The target is a PAS domain-containing protein from an uncultured Clostridium sp., possibly a single domain of it.

Target sequence: MPLAFCVIELVFDEKGHGVDFVFRYCNEMMADVEGIPISEMINRSFYEVFENGDKKWLVTYADVALNGNKHTLTDYSPEINKHLTIYCYQPIPGYCACILIPK

Starting binder sequence: SKEEILKAIDELFEKNPDDFAKILGPRELVEIYERLTGKSLASLAAYSSGEALRELAEVFIKSLREQAREIVEEQ

Here is the predicted structure of the unmutated complex.
């Protein structure tokens, strides 16, 4: 089964606090899972792309991007009617990579 | 199964590096390359072509794949 994958970059305010993420890479399966075309996600912030609810993991993603901690999360995609296992890891400081595995 | 997930990760990252190069773009790819390798690239102008950017993308993809496999194997 193809996996959904993205790379997001933590963005900071003028005081150095992480306040949002920007999509830097998404594959096609990621677009299917979110129901949003890649062209509408890339270089857009989470607050621009998602309404309420889909931003619930921002603190976890920031821990990955800043501290290099790894996380395994569970979420649900109504677009494909499946639960997702999400592996999050730091490919380089300031970034979070997410692999989404539909169940 | 773990084996099925590892296979799927390998297939995910066998994608054409041209897709990574198109989506990420030259500034991000150069920065990522320099941070992953510790090397300084002499000129962004040398990396203005899609073929050169694809080579940078391959370095990033290899790192992404290796790290993803490690997470799954640690389960």
């Amino acid at each position: 089964m193809p996996l959904a994958f993205c790379v997001i970059e933590l963005v900071f305010d003028e005081k150095g606090h992480g306040v949002d993420f920007v999509f830097r890479y998404c594959n096609e399966m990621m677009a299917d899972v979110e129901g949003i075309p890649i062209s509408e996600m890339i270089n857009r912030s989470f607050y621009e792309v998602f309404e309420n609810g889909d931003k619930k993991w921002l603190v976890t993603y920031a821990d990955v991007a800043l501290n290099g901690n790894k996380h395994t999360l569970t979420d649900y995609s109504p677009e494909i009617n499946k639960h997702l296992t999400i592996y999050c890891y730091q490919p380089i400081p300031g970034y979070c990579a997410c692999i989404l595995i539909p169940k | 199964s773990k084996e099925e997930i590892l296979k799927a990760i390998d297939e995910l990252f066998e994608k054409n590096p041209d897709d990574f190069a198109k989506i990420l773009g030259p500034r991000e790819l150069v920065e990522i390359y320099e941070r992953l390798t510790g090397k300084s690239l002499a000129s962004l102008a040398a990396y203005s072509s899609g073929e050169a950017l694809r080579e940078l993308a391959e370095v990033f993809i290899k790192s992404l794949r290796e790290q993803a496999r490690e997470i799954v194997e640690e389960q």

All structures and binding changes described here were predicted by computation, not observed in experiments.

## Trial 1: L24F

The binder mutation L24F was predicted to be damaging. In helix 2, L24 had rested against target R24, whereas the phenylalanine lost that contact and only grazed target Y95. Binder A68 gained a contact with target I99, but the parent sequence was kept.

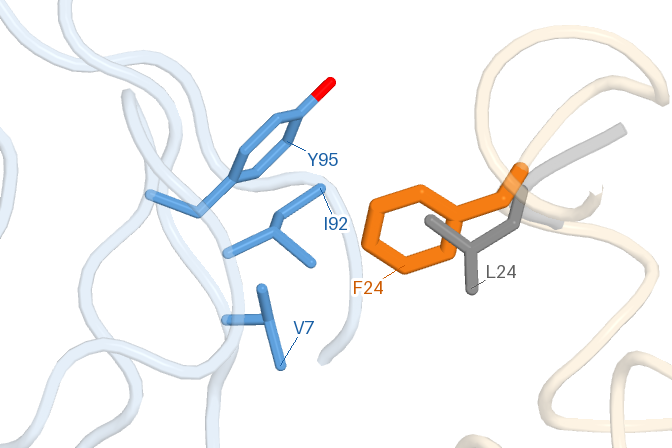
L24F near target V7, I92 and Y95, with the old binder overlaid on the new pose; the old side chain is gray, the new one orange and target residues blue. Dashes in these pictures mark polar contacts in a single prediction; the text goes by what most predictions agree on, which may be fewer bonds.

## Trial 2: A42G

A42G was predicted to be harmless and was not adopted. Neither alanine nor glycine at this binder loop position made a lasting contact with the target.

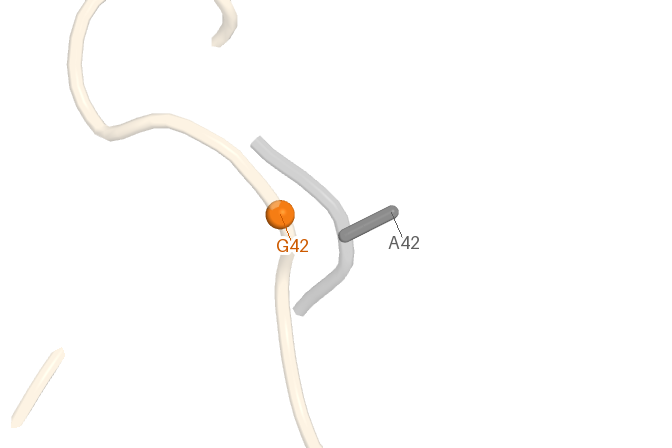
A42G, with no target residue near enough to draw.

## Trial 3: I23V/L24F

Together, I23V/L24F were predicted to be harmful, and the parent sequence stayed. In binder helix 2, valine preserved the contacts of I23 with target Y25 and I42, while F24 now lay against target R24 and Y25. These contacts do not explain the decline, though L24F had already been unfavorable alone.

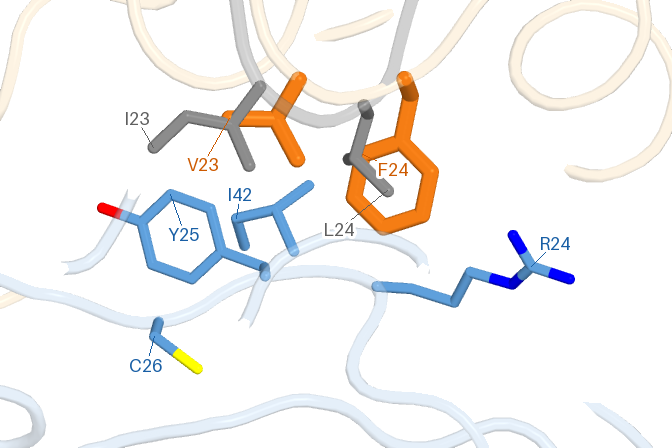
I23V/L24F with target R24, Y25, C26 and I42.

## Trial 4: E28F

E28F was predicted to be advantageous. The glutamate in binder helix 3 had only brushed target R24 and Y95, but the phenylalanine packed against Y95. An aromatic ring probably buried this tyrosine's surface better than a charged side chain could. The variant became the parent sequence.

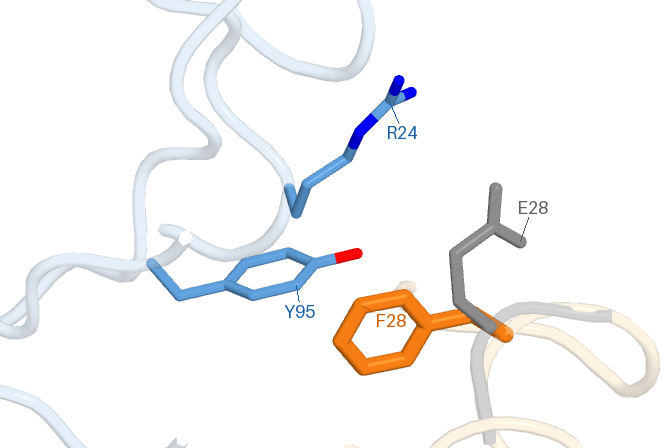
E28F beside target R24 and Y95.

## Trial 5: D19E/I32A

The pair D19E/I32A was predicted to be helpful, and both mutations were carried forward. In binder helix 2, D19 had scarcely reached target Y25. Glutamate, one carbon longer, lay against that tyrosine and hydrogen-bonded to it, and binder L24 also gained contact with it. In helix 3, the smaller A32 still touched target I92. The added reach is a plausible explanation, but neither mutation was tested alone.

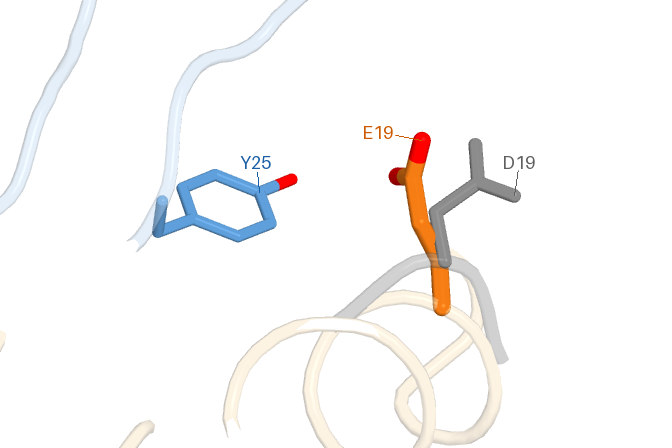
D19E beside target Y25.

## Trial 6: E19L/A68V

E19L/A68V was predicted to be severely damaging and was discarded. No reliable binding pose emerged, so the new contacts are unknown. Leucine could not supply the hydrogen bond from binder E19 to target Y25, and valine added bulk in helix 5 where A68 had met target Y89. Either mutation, or both, could have been responsible.

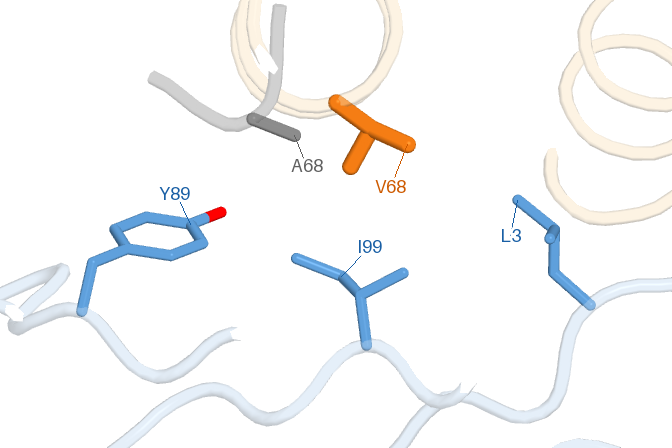
A68V with target L3, Y89 and I99.

## Trial 7: Q67L

Q67L was predicted to be tolerated, leaving the parent sequence unchanged. Both side chains in binder helix 5 leaned on target Y89, so extra hydrophobicity apparently added little. Elsewhere, binder I9 gained contact with target I99, and binder R35 traded packing on target P93 for a hydrogen bond to its backbone.

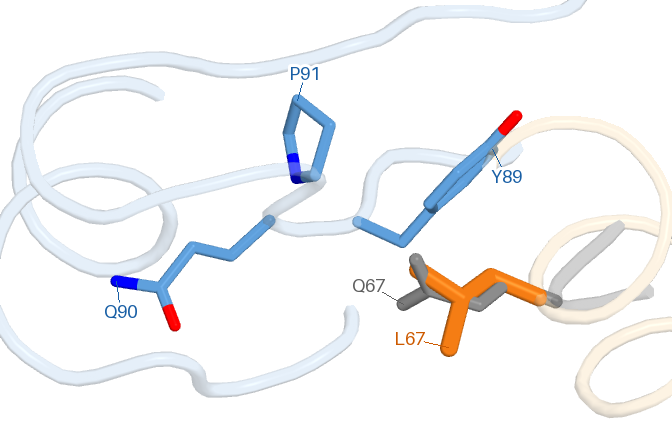
Q67L near target Y89, Q90 and P91.

## Trial 8: L64N

On its own, L64N was predicted to be advantageous, and it entered the parent sequence. The leucine in binder helix 5 had touched target F5, Y89 and P91, hydrogen-bonding to Y89 through its backbone. Asparagine kept only Y89 as a partner, packing against it and offering its side chain for a hydrogen bond. Binder F60 gained contact with target V7, while binder A68 lost target Y89. A well-placed polar group may have been worth more here than broader hydrophobic contact.

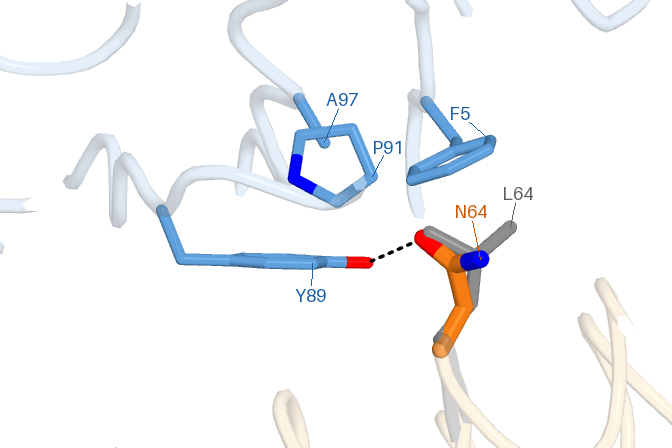
L64N among target F5, Y89, P91 and A97.

## Trial 9: F13L/R35N

F13L/R35N was predicted to be harmful and was dropped. L13 in binder helix 1 still met target F5, and N35 in helix 3 still met target I92 and P93, although binder I71 lost contact with target Y89. The smaller side chains may have covered the same partners less fully, but their effects could not be separated.

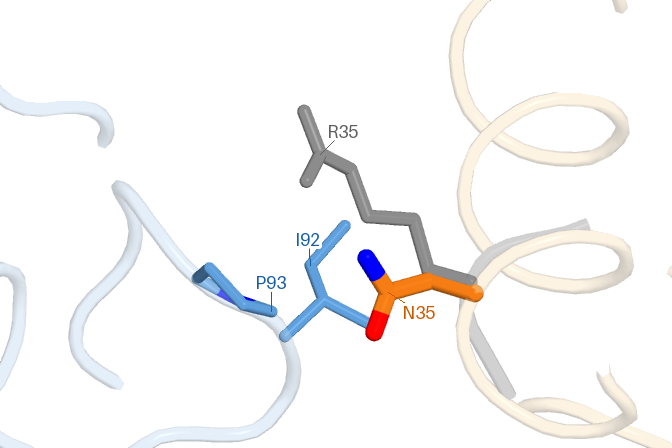
R35N beside target I92 and P93.

## Trial 10: F28Y

Though it added only a hydroxyl group, F28Y was predicted to be highly damaging. Binder residue 28 still contacted target I92 and Y95, but the surrounding interface shifted. Binder E19 lost its hydrogen bond to target Y25, and binder I71 lost target Y89. Binder F60 moved from target P91 to F5, while binder I9 and E31 gained target L3 and I92, respectively. The hydroxyl may have fitted poorly and displaced the binder. Phenylalanine was retained.

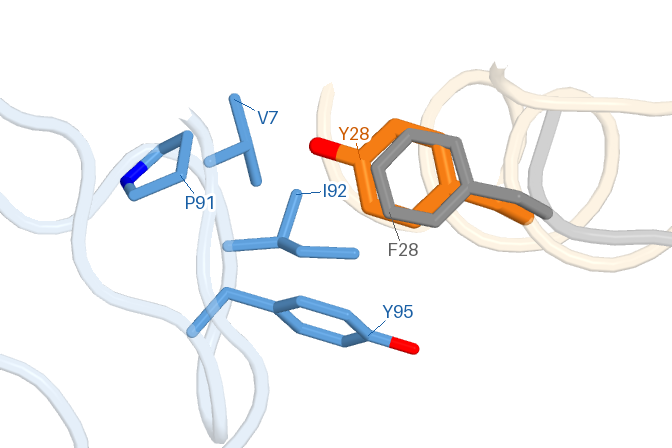
F28Y among target V7, P91, I92 and Y95.

## Trial 11: E74D

Shortening the side chain with E74D was predicted to be harmless, and the parent sequence was kept. Near the end of binder helix 5, E74 had formed a salt bridge with target K70 in the starting design but by now only skimmed it. Aspartate made no persistent contact, so there was probably little to lose.

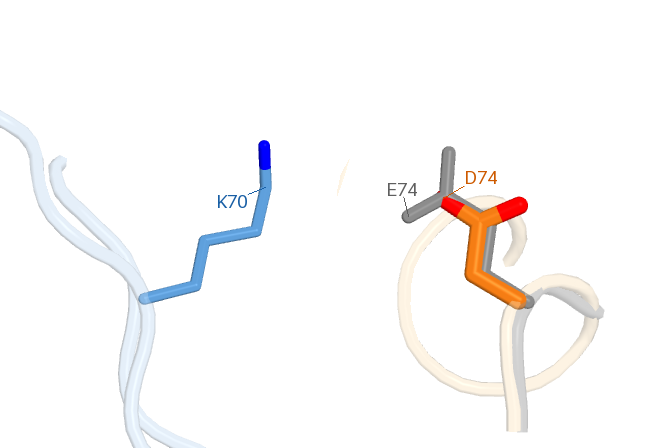
E74D near target K70.

## Trial 12: F28R

F28R was predicted to be damaging and was not kept. The binder's arginine formed a salt bridge with target E9, hydrogen-bonded to target Y95, and lay against target R24 and Y95. However, it put a positive charge beside that of R24 and gave up target I92, while binder F60 lost target V7. The new polar bonds apparently could not offset the repulsion and lost hydrophobic packing.

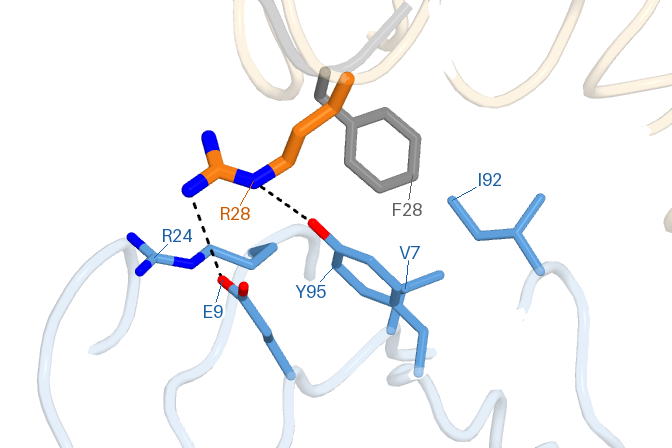
F28R with target V7, E9, R24, I92 and Y95.

## Trial 13: A32I/Q75N

The combination A32I/Q75N was predicted to be very harmful, so the parent sequence stood. The restored binder I32 touched target I92, as alanine had. At the binder's C-terminus, N75 kept target Y87 and added a hydrogen bond to target T72. Binder F60 again moved from target P91 to F5, binder I9 reached target L3, and binder E74 formed a salt bridge with target K70. Isoleucine may have crowded neighboring binder F28, but these contacts neither explain the large decline nor single out one mutation.

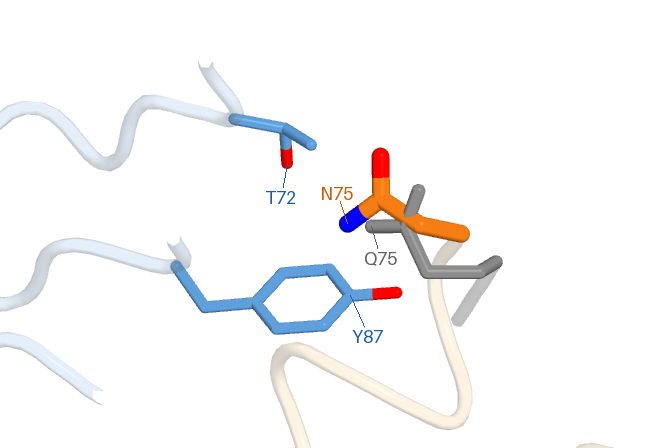
Q75N beside target T72 and Y87.

## Trial 14: I23T

I23T was predicted to be tolerated but was not carried forward. Like isoleucine and valine, threonine in binder helix 2 contacted target Y25 and I42. All three branch at the beta carbon, which suggests that this shape was enough to preserve the packing.

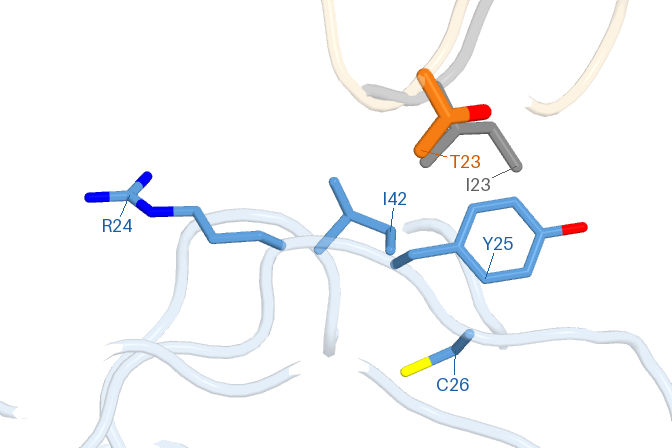
I23T with target R24, Y25, C26 and I42.

## Trial 15: L12R/F28I

L12R/F28I was predicted to be harmful and was set aside. In binder helix 1, arginine left target F5, the partner of L12, for target L3, Y25 and N27, hydrogen-bonding to Y25. Binder I28 kept target Y95 but exchanged target I92 for R24. Binder E4 and E31 gained target M1 and I92, respectively, and binder R27 formed a salt bridge with target E9. Either mutation could have cost more in hydrophobic packing than these additions returned.

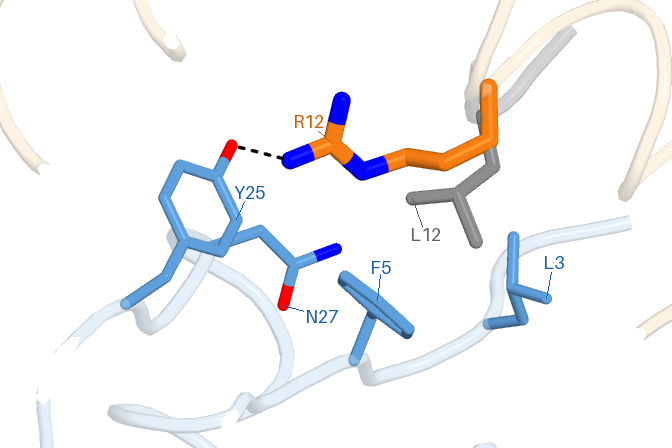
L12R among target L3, F5, Y25 and N27.

## Trial 16: N64L/I71K

N64L/I71K was predicted to be strongly damaging, and the variant was rejected. The complex could not be modelled with confidence. N64L undid an earlier gain by removing the side chain that hydrogen-bonded to target Y89. I71K put a positive charge where binder helix 5 had nestled against target K70, Y87 and Y89. Repulsion from K70 is plausible, but the lysine was not tested alone.

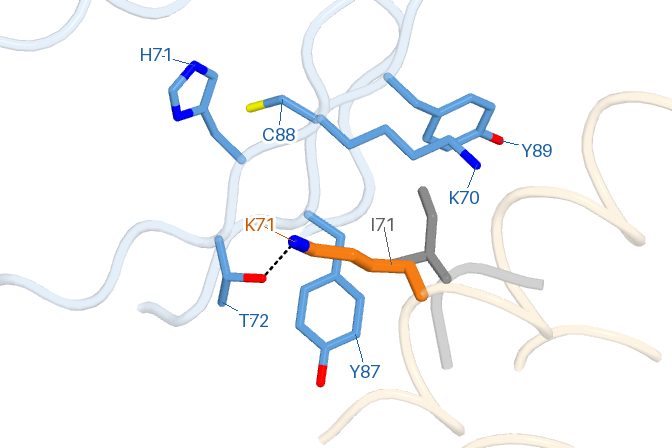
I71K with target K70, H71, T72, Y87, C88 and Y89.

## What this target wants

The best design came from trial 8. It carried D19E/E28F/I32A/L64N and was predicted to bind far better than the starting binder, with a confidently modelled interface.

Final binder sequence: SKEEILKAIDELFEKNPDEFAKILGPRFLVEAYERLTGKSLASLAAYSSGEALRELAEVFIKSNREQAREIVEEQ

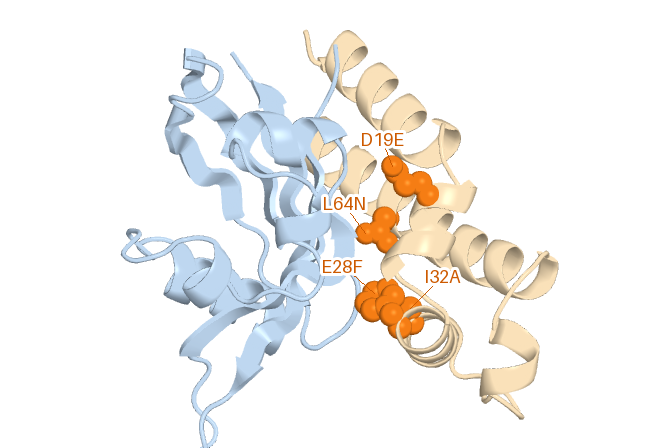
The final complex, with the target pale blue, the binder pale orange and the side chains that differ from the start as orange spheres.

The predictions favored broad hydrophobic coverage of the target's strands and adjoining loops. Binder L12, F13 and F20 covered target F5, binder F60 met target V7 and P91, and binder I71 and V72 met target Y87. The clearest preference was for phenylalanine at binder position 28, against target I92 and Y95, where glutamate, arginine and even tyrosine fared worse.

Two target tyrosines appeared to reward polar partners. Asparagine at binder position 64 suited Y89, and glutamate at 19 bonded to Y25, although its benefit was seen only together with the small alanine at 32.

Binder positions 23, 42, 67 and 74 accepted the single mutations tried without predicted gain. The predictions argued against phenylalanine at binder position 24 and a positive charge beside target R24. Less certainly, because the mutations came in pairs, they discouraged charging binder positions 12 and 71, shrinking 13 and 35, or enlarging 32 and 68. Added hydrogen bonds and salt bridges did not by themselves improve predicted binding, as several appeared in poorer variants that had lost hydrophobic contacts.